Substitutions in a minibinder against a Bacteroides UPF0033 domain protein

The starting design is a 76-residue minibinder that lays two helices against a UPF0033 domain-containing protein from Bacteroides. All structures here are predicted, and each outcome reflects a computed assessment of the interface, not a measurement.

Target sequence: MKTINTCEEIRYNPLVPAVAAIATAKPGESIKIIMNDSSAFSDIKAYLSEQKIGFREIYDGEKMSLEFTKHEAI

Starting binder: NSEKKIRLIIIRLIVLIIEFVIKLALKKLAEEGGGGSESSSDVDDDILDLAMEIANPILEYFKKKAKEIYELLKNQ

Backbone model:
């Protein structure tokens, strides 16, 4: 499980590291993205849904996480 | 809802930009390496940082423009 914590990134809009994690994930790789921005979180959920990637939402206080597995290569 | 569609378009654009920068950097390394058979399948942190550095101002620009359009419509 590769974990990307966007809460600590101050250089970029949190969508940027989140999208980078999705774009660089290998087929079959499990990814966890930790966010504290509800607008960005909603945007990433919408994107994953558009790509037909199943995901799990995890709420822990102020932090919101998405867990998903990138589709396997055929 | 038009606003949601615009946000998805912006996200797809940022994905494409990051992928393009990574592909270009890897292609240039392969040309200089002369191997061609490299398994440069893993993305270097420096290349990843470059892709994010390029993508961030583009994301902020489009978000700003979308917000300006919404505010104009609201303040007829």
């Amino acid at each position: 499980m590769k974990t990307i914590n966007t809460c600590e990134e101050i250089r970029y809009n949190p969508l940027v590291p989140a999208v980078a994690a999705i774009a660089t994930a290998k087929p079959g790789e499990s990814i966890k993205i930790i966010m504290n921005d509800s607008s960005a979180f909603s945007d990433i959920k919408a994107y994953l849904s558009e790509q037909k990637i199943g995901f799990r939402e995890i709420y822990d206080g102020e932090k919101m996480s998405l867990e998903f597995t990138k589709h396997e290569a055929i | 809802n038009s606003e949601k569609k615009i946000r998805l378009i912006i996200i797809r654009l940022i994905v494409l930009i990051i992928e393009f920068v990574i592909k270009l950097a890897l292609k240039k390394l392969a040309e200089e390496g002369g191997g061609g058979s490299e398994s440069s399948s893993d993305v270097d942190d420096d290349i990843l940082d470059l892709a994010m550095e390029i993508a961030n101002p583009i994301l902020e620009y489009f978000k700003k423009k979308a917000k300006e359009i919404y505010e104009l419509l609201k303040n007829q």

On binder helix 1, L8, I11, I14, V15 and I18 cover a largely hydrophobic surface around target V19, A20, A46 and Y47. Alongside them, binder R7 and R12 form salt bridges with target D43 and E50, respectively. On helix 2, M52 nestles among target Y12, V16, P17 and A20, and L59 rests against target N13 and L15. Binder N56 hydrogen bonds to the backbone of target N13, a loop residue that also hydrogen bonds with binder E60.

1. The design with L48K, M52I and E60K scores far below the start. It has no reliable placement on the target, so only the old contacts offer clues. Beta-branched isoleucine may fit poorly where flexible M52 lies among target Y12, V16, P17 and A20, and lysine cannot accept a hydrogen bond from target N13 as glutamate can.

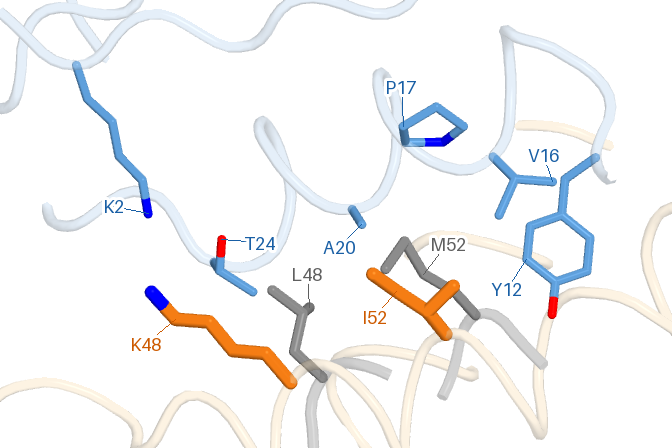
M52I and L48K near target Y12, V16, P17, A20 and T24, with old side chains gray, new ones orange and target residues blue. Each close-up shows one of several predicted models, with close polar atoms joined by dashes; a bond that most other predictions lack is treated as absent in the text.

2. I9A, I11L and D49E together are predicted to be beneficial, and this design becomes the current lead. Binder L11 keeps the contacts with target D43 and Y47 and adds target L15. Where D49 only grazes target R11 and Y12, the longer E49 forms a salt bridge with the arginine and hydrogen bonds to the tyrosine. Position 9 makes no lasting contact, so the other two substitutions are the likelier contributors.

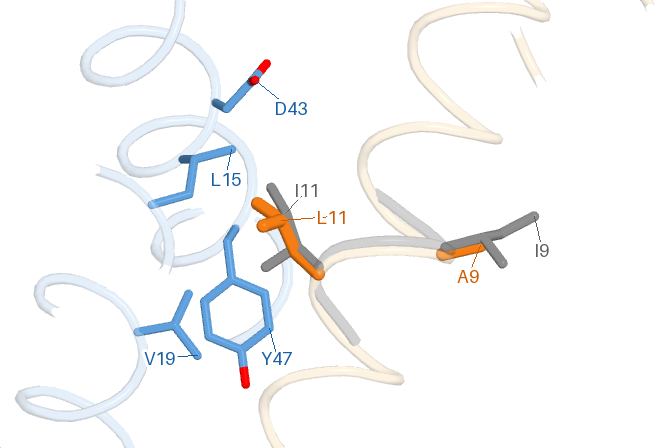
I11L and I9A, with target L15, V19, D43 and Y47.

3. With V15L, E19K and A55Q, computed binding goes down sharply, and the binder's position becomes uncertain. In the current lead, V15 sits against target V19 and Y47, where a larger leucine might crowd the interface. Binder E19 and A55 make little or no contact, but their replacements could also matter.

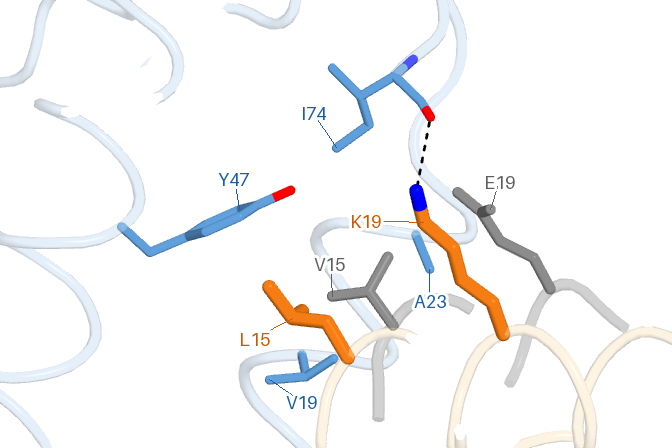
V15L and E19K beside target V19, A23 and Y47.

4. The combination of E49W, E53L and N56Y is predicted to be strongly deleterious. No dependable complex emerges. All three original residues touch target Y12, with E49 also pairing with target R11 and N56 bonding to the backbone of target N13. Bulkier, more hydrophobic side chains probably cannot reproduce this polar network.

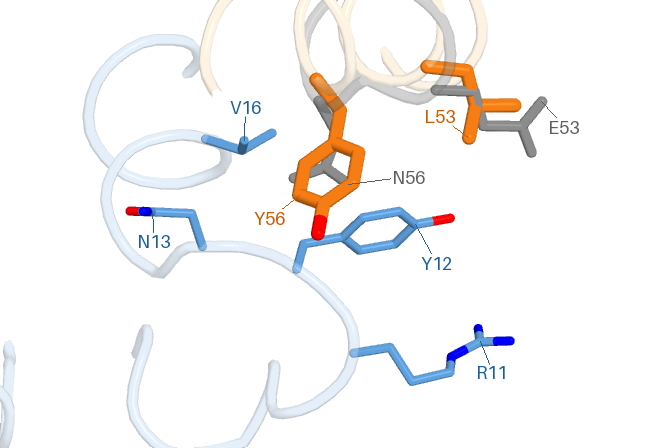
N56Y and E53L near target R11, Y12, N13 and V16.

5. A design carrying R12G, L48A and E53Q scores below the current lead. Glycine gives up the salt bridge to target E50 and most of the contact with target Y47, and it also tends to destabilize helices. That seems the likeliest cost, since position 48 stays marginal and Q53 still lies against target Y12.

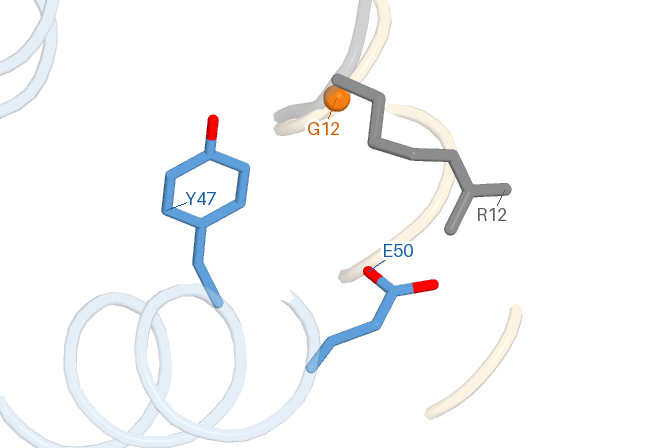
R12G with target Y47 and E50.

6. R7H, N56Q and E60S send computed binding down steeply. Binder H7 hydrogen bonds to target D43, but lacks arginine's salt bridge there and its hydrogen bond to target S39. The short S60 no longer reaches target N13. Because Q56 retains the contacts of N56, the visible losses lie at positions 7 and 60.

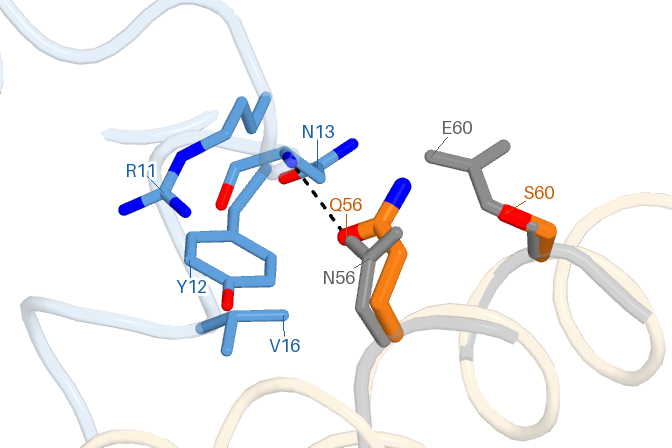
N56Q and E60S beside target Y12, N13 and V16.

7. Combining E53T, L59D and E60K gives a design that scores far below the current lead. Binder D59 hydrogen bonds to target N13 but abandons leucine's contacts with target L15 and V16, nonpolar neighbors that probably suit a carboxylate poorly. K60 loses the bond to target N13. A hydrogen bond from T53 to target Y12 and extra packing along helix 1 do not compensate.

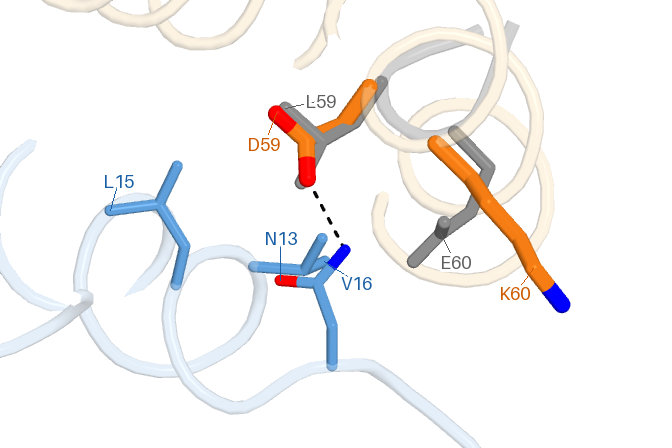
L59D and E60K near target N13, L15 and V16.

8. E19T, E53A and L59A are predicted to be highly deleterious as a set. Positions 19 and 53 keep similar contacts, whereas A59 only brushes target V16, leaving the space beside target N13 and L15 that leucine fills. Binder R12 also loses packing against target Y47 and E50. Reduced hydrophobic coverage at position 59 is a plausible cause.

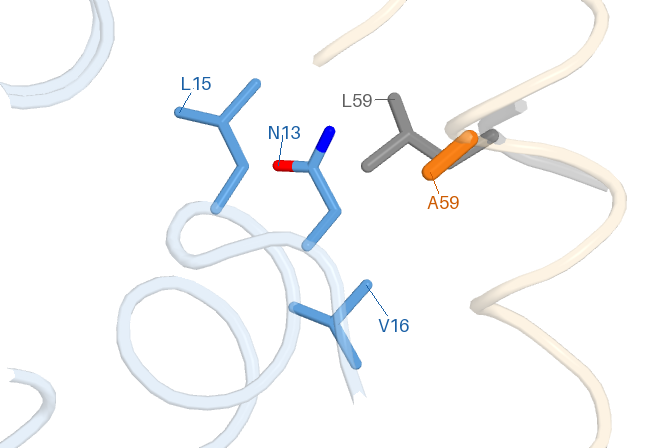
L59A with target N13, L15 and V16.

9. For E49G, A55L and K63R, computed binding goes down by a wide margin, with no trustworthy bound arrangement. Glycine cannot supply the salt bridge to target R11 or the side-chain hydrogen bond to target Y12. Binder A55 has no stable target contact, so leucine there might instead disturb the binder's own packing.

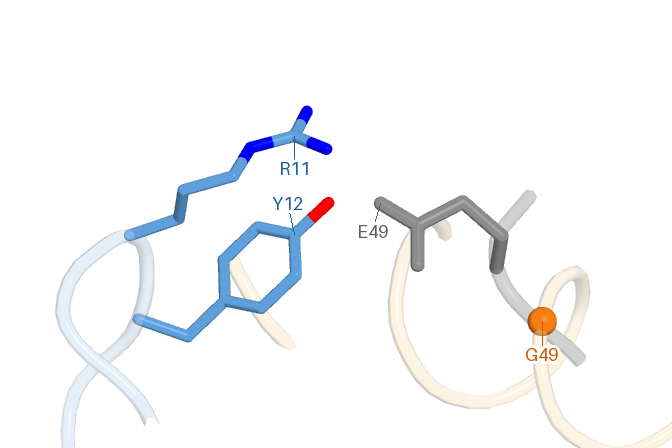
E49G beside target R11 and Y12.

10. The R7E, L11E and L59M design scores far below the current lead. Position 7 loses its salt bridge with target D43, while E11 puts a negative charge next to that same aspartate, suggesting repulsion. The binder shifts: L8 and R12 leave target Y47, and V15 and I18 meet target L15. Of leucine's partners, M59 keeps only target N13.

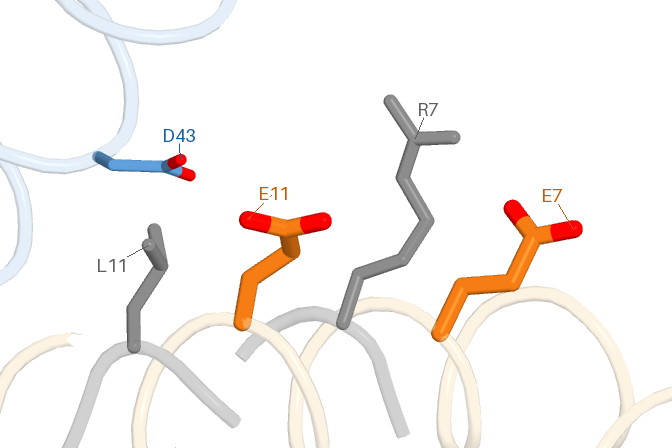
L11E and R7E near target D43, with the old binder laid onto the new pose.

11. Introducing R7M, L59Y and K63L is predicted to be deleterious. Methionine still touches target D43 but makes neither the salt bridge nor the hydrogen bond to target S39, which may explain the decline. Binder Y59 preserves leucine's contacts, and L63 loses only a glancing contact with target N13.

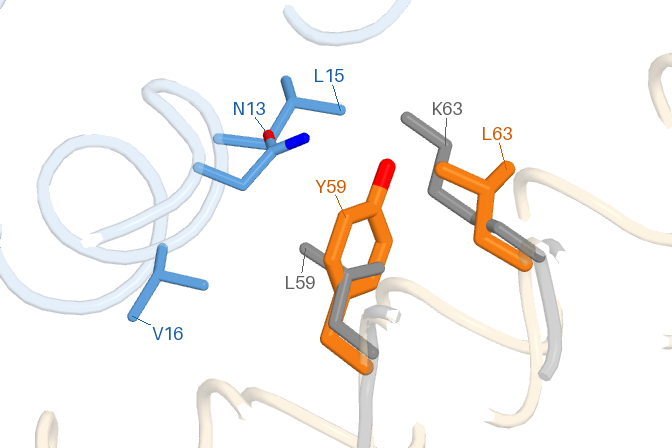
L59Y and K63L with target N13, L15 and V16.

12. With I22L, E49Y and L59F, computed binding goes down heavily. Binder Y49 disengages from target R11 and Y12, and E60 loses its hydrogen bond to target N13. F59 keeps leucine's partners and L22 gains fuller contact with target T24, so the missing polar links to the target loop look like the main problem.

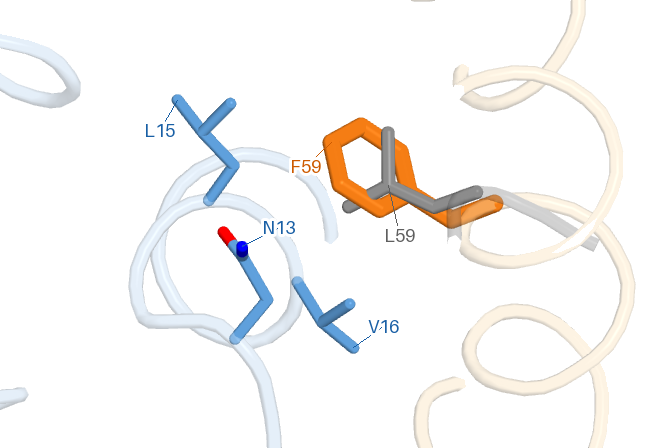
L59F against target N13, L15 and V16.

13. The design with E19L, E53D and K63Y scores above the current lead and replaces it. Whereas K63 only skims target N13, Y63 lies against target L15 and hydrogen bonds to target D43, a pairing well suited to a ring with a hydroxyl. Binder L19 settles onto the nonpolar target A23, and D53 adds a hydrogen bond to target Y12. Any of these may help offset the contacts lost from binder R7, R12 and I18 to target S39, Y47 and V19, respectively.

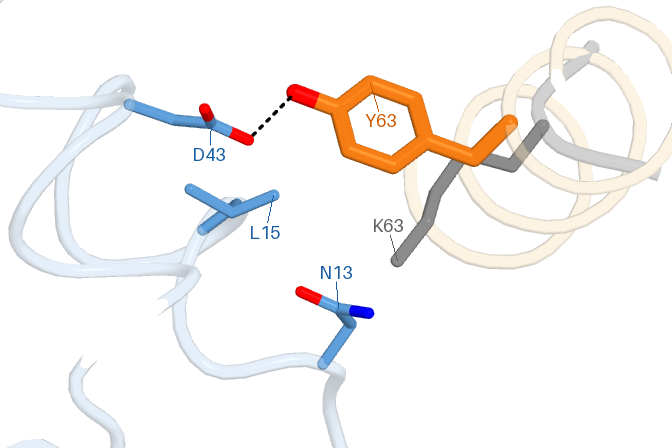
K63Y with target N13, L15 and D43.

14. S41D, A66L and Y70E are predicted to be about neutral and are not carried forward. Binder positions 66 and 70 make no persistent target contact before or after. In the binder loop, D41 has less contact with target K26 than serine does and forms no salt bridge, despite the opposite charges.

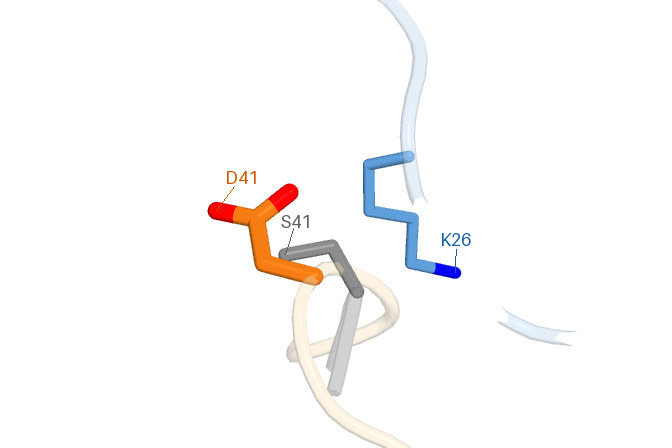
S41D beside target K26.

15. L11F, S41G and M52R take computed binding far down, leaving the complex poorly defined. Arginine introduces a charge where M52 fills the mostly nonpolar site around target V16, P17 and A20. Phenylalanine may also be too bulky for the place that binder L11 occupies between target L15, D43 and Y47.

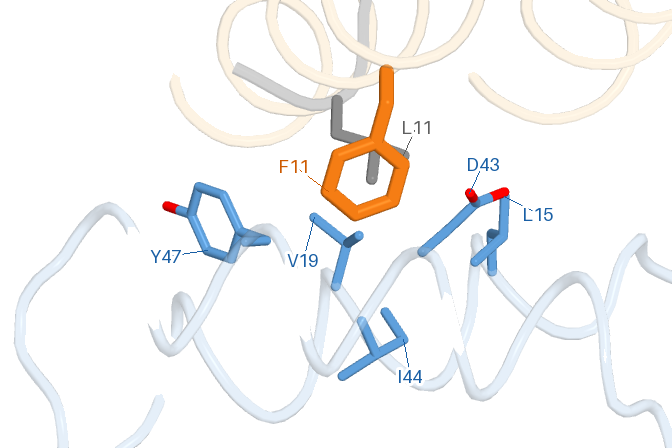
L11F near target L15, V19, D43, I44 and Y47.

16. Paired with V43Y and D53I, L11F scores far below the current lead. Binder F11 leaves target L15 and reaches target V19, I22 and I44, while binder Y43 meets target T24. I53 loses the hydrogen bond to target Y12, and S41 leaves target K26. Those losses or strain around the F11 ring may outweigh the added packing, but the contacts do not settle which.

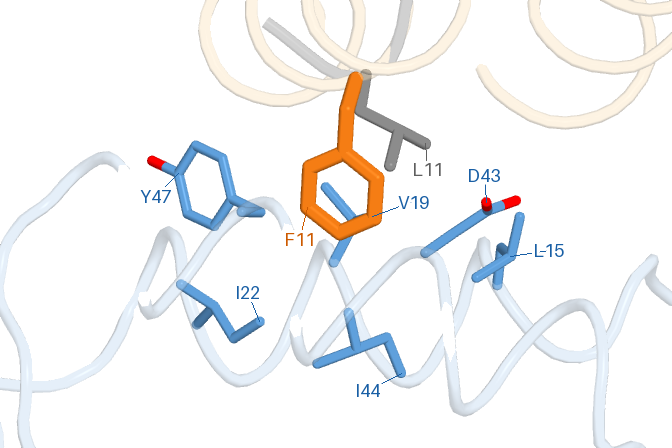
L11F among target L15, V19, I22, D43, I44 and Y47.

17. The set K4G, N56E and Y63T is predicted to be deleterious. Threonine loses tyrosine's contacts with target L15 and D43, probably because it is too short. Binder E56 keeps the backbone hydrogen bond to target N13 but leaves target V16, and G4 gives up faint contacts with target S42 and A46. Each could contribute.

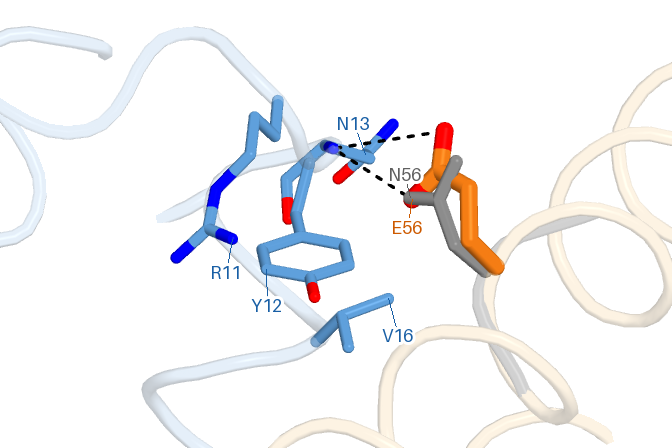
N56E with target R11, Y12, N13 and V16.

The best design overall is design 13, which scores far above the start. It carries I9A, I11L and D49E from design 2, plus E19L, E53D and K63Y, and its interface is predicted with confidence.

Final binder: NSEKKIRLAILRLIVLIILFVIKLALKKLAEEGGGGSESSSDVDDDILELAMDIANPILEYFYKKAKEIYELLKNQ

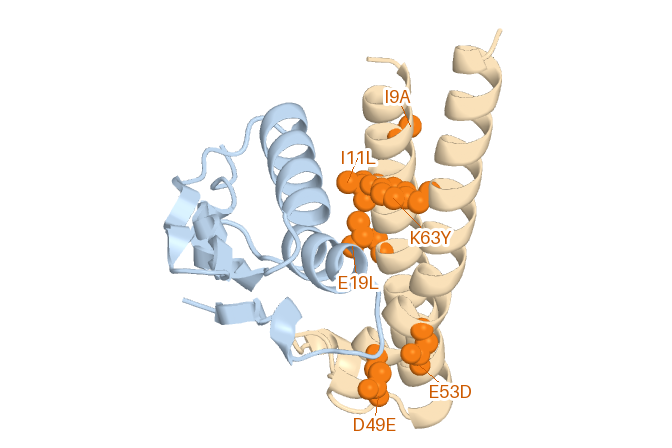
The final complex, with the target pale blue, the binder pale orange and side chains that differ from the start shown as orange spheres.

Since the substitutions come in groups, the preferences at individual positions are inferences. The predictions favor an aliphatic center on helix 1, with binder L8, L11, V15, I18 and L19 covering target L15, V19, A20, A23, A46 and Y47. On helix 2, they favor flexible M52 against target V16, P17 and A20, and leucine at 59 against target L15 and V16.

Around that center, they favor complementary charges: binder R7 with target D43, binder R12 with target E50, binder E49 with target R11, and binder D42 with target K26. The target loop at Y12 and N13 is best matched by the polar binder residues D53, N56 and E60, while tyrosine at 63 spans target L15 and D43.

The predictions disfavor designs that remove the salt bridges at binder positions 7, 12 or 49, bring an acid close to target D43, or put a small or charged residue at 59. Extra bulk at 11, 15 or 56 and replacements for M52 also appear only in designs with lower computed binding.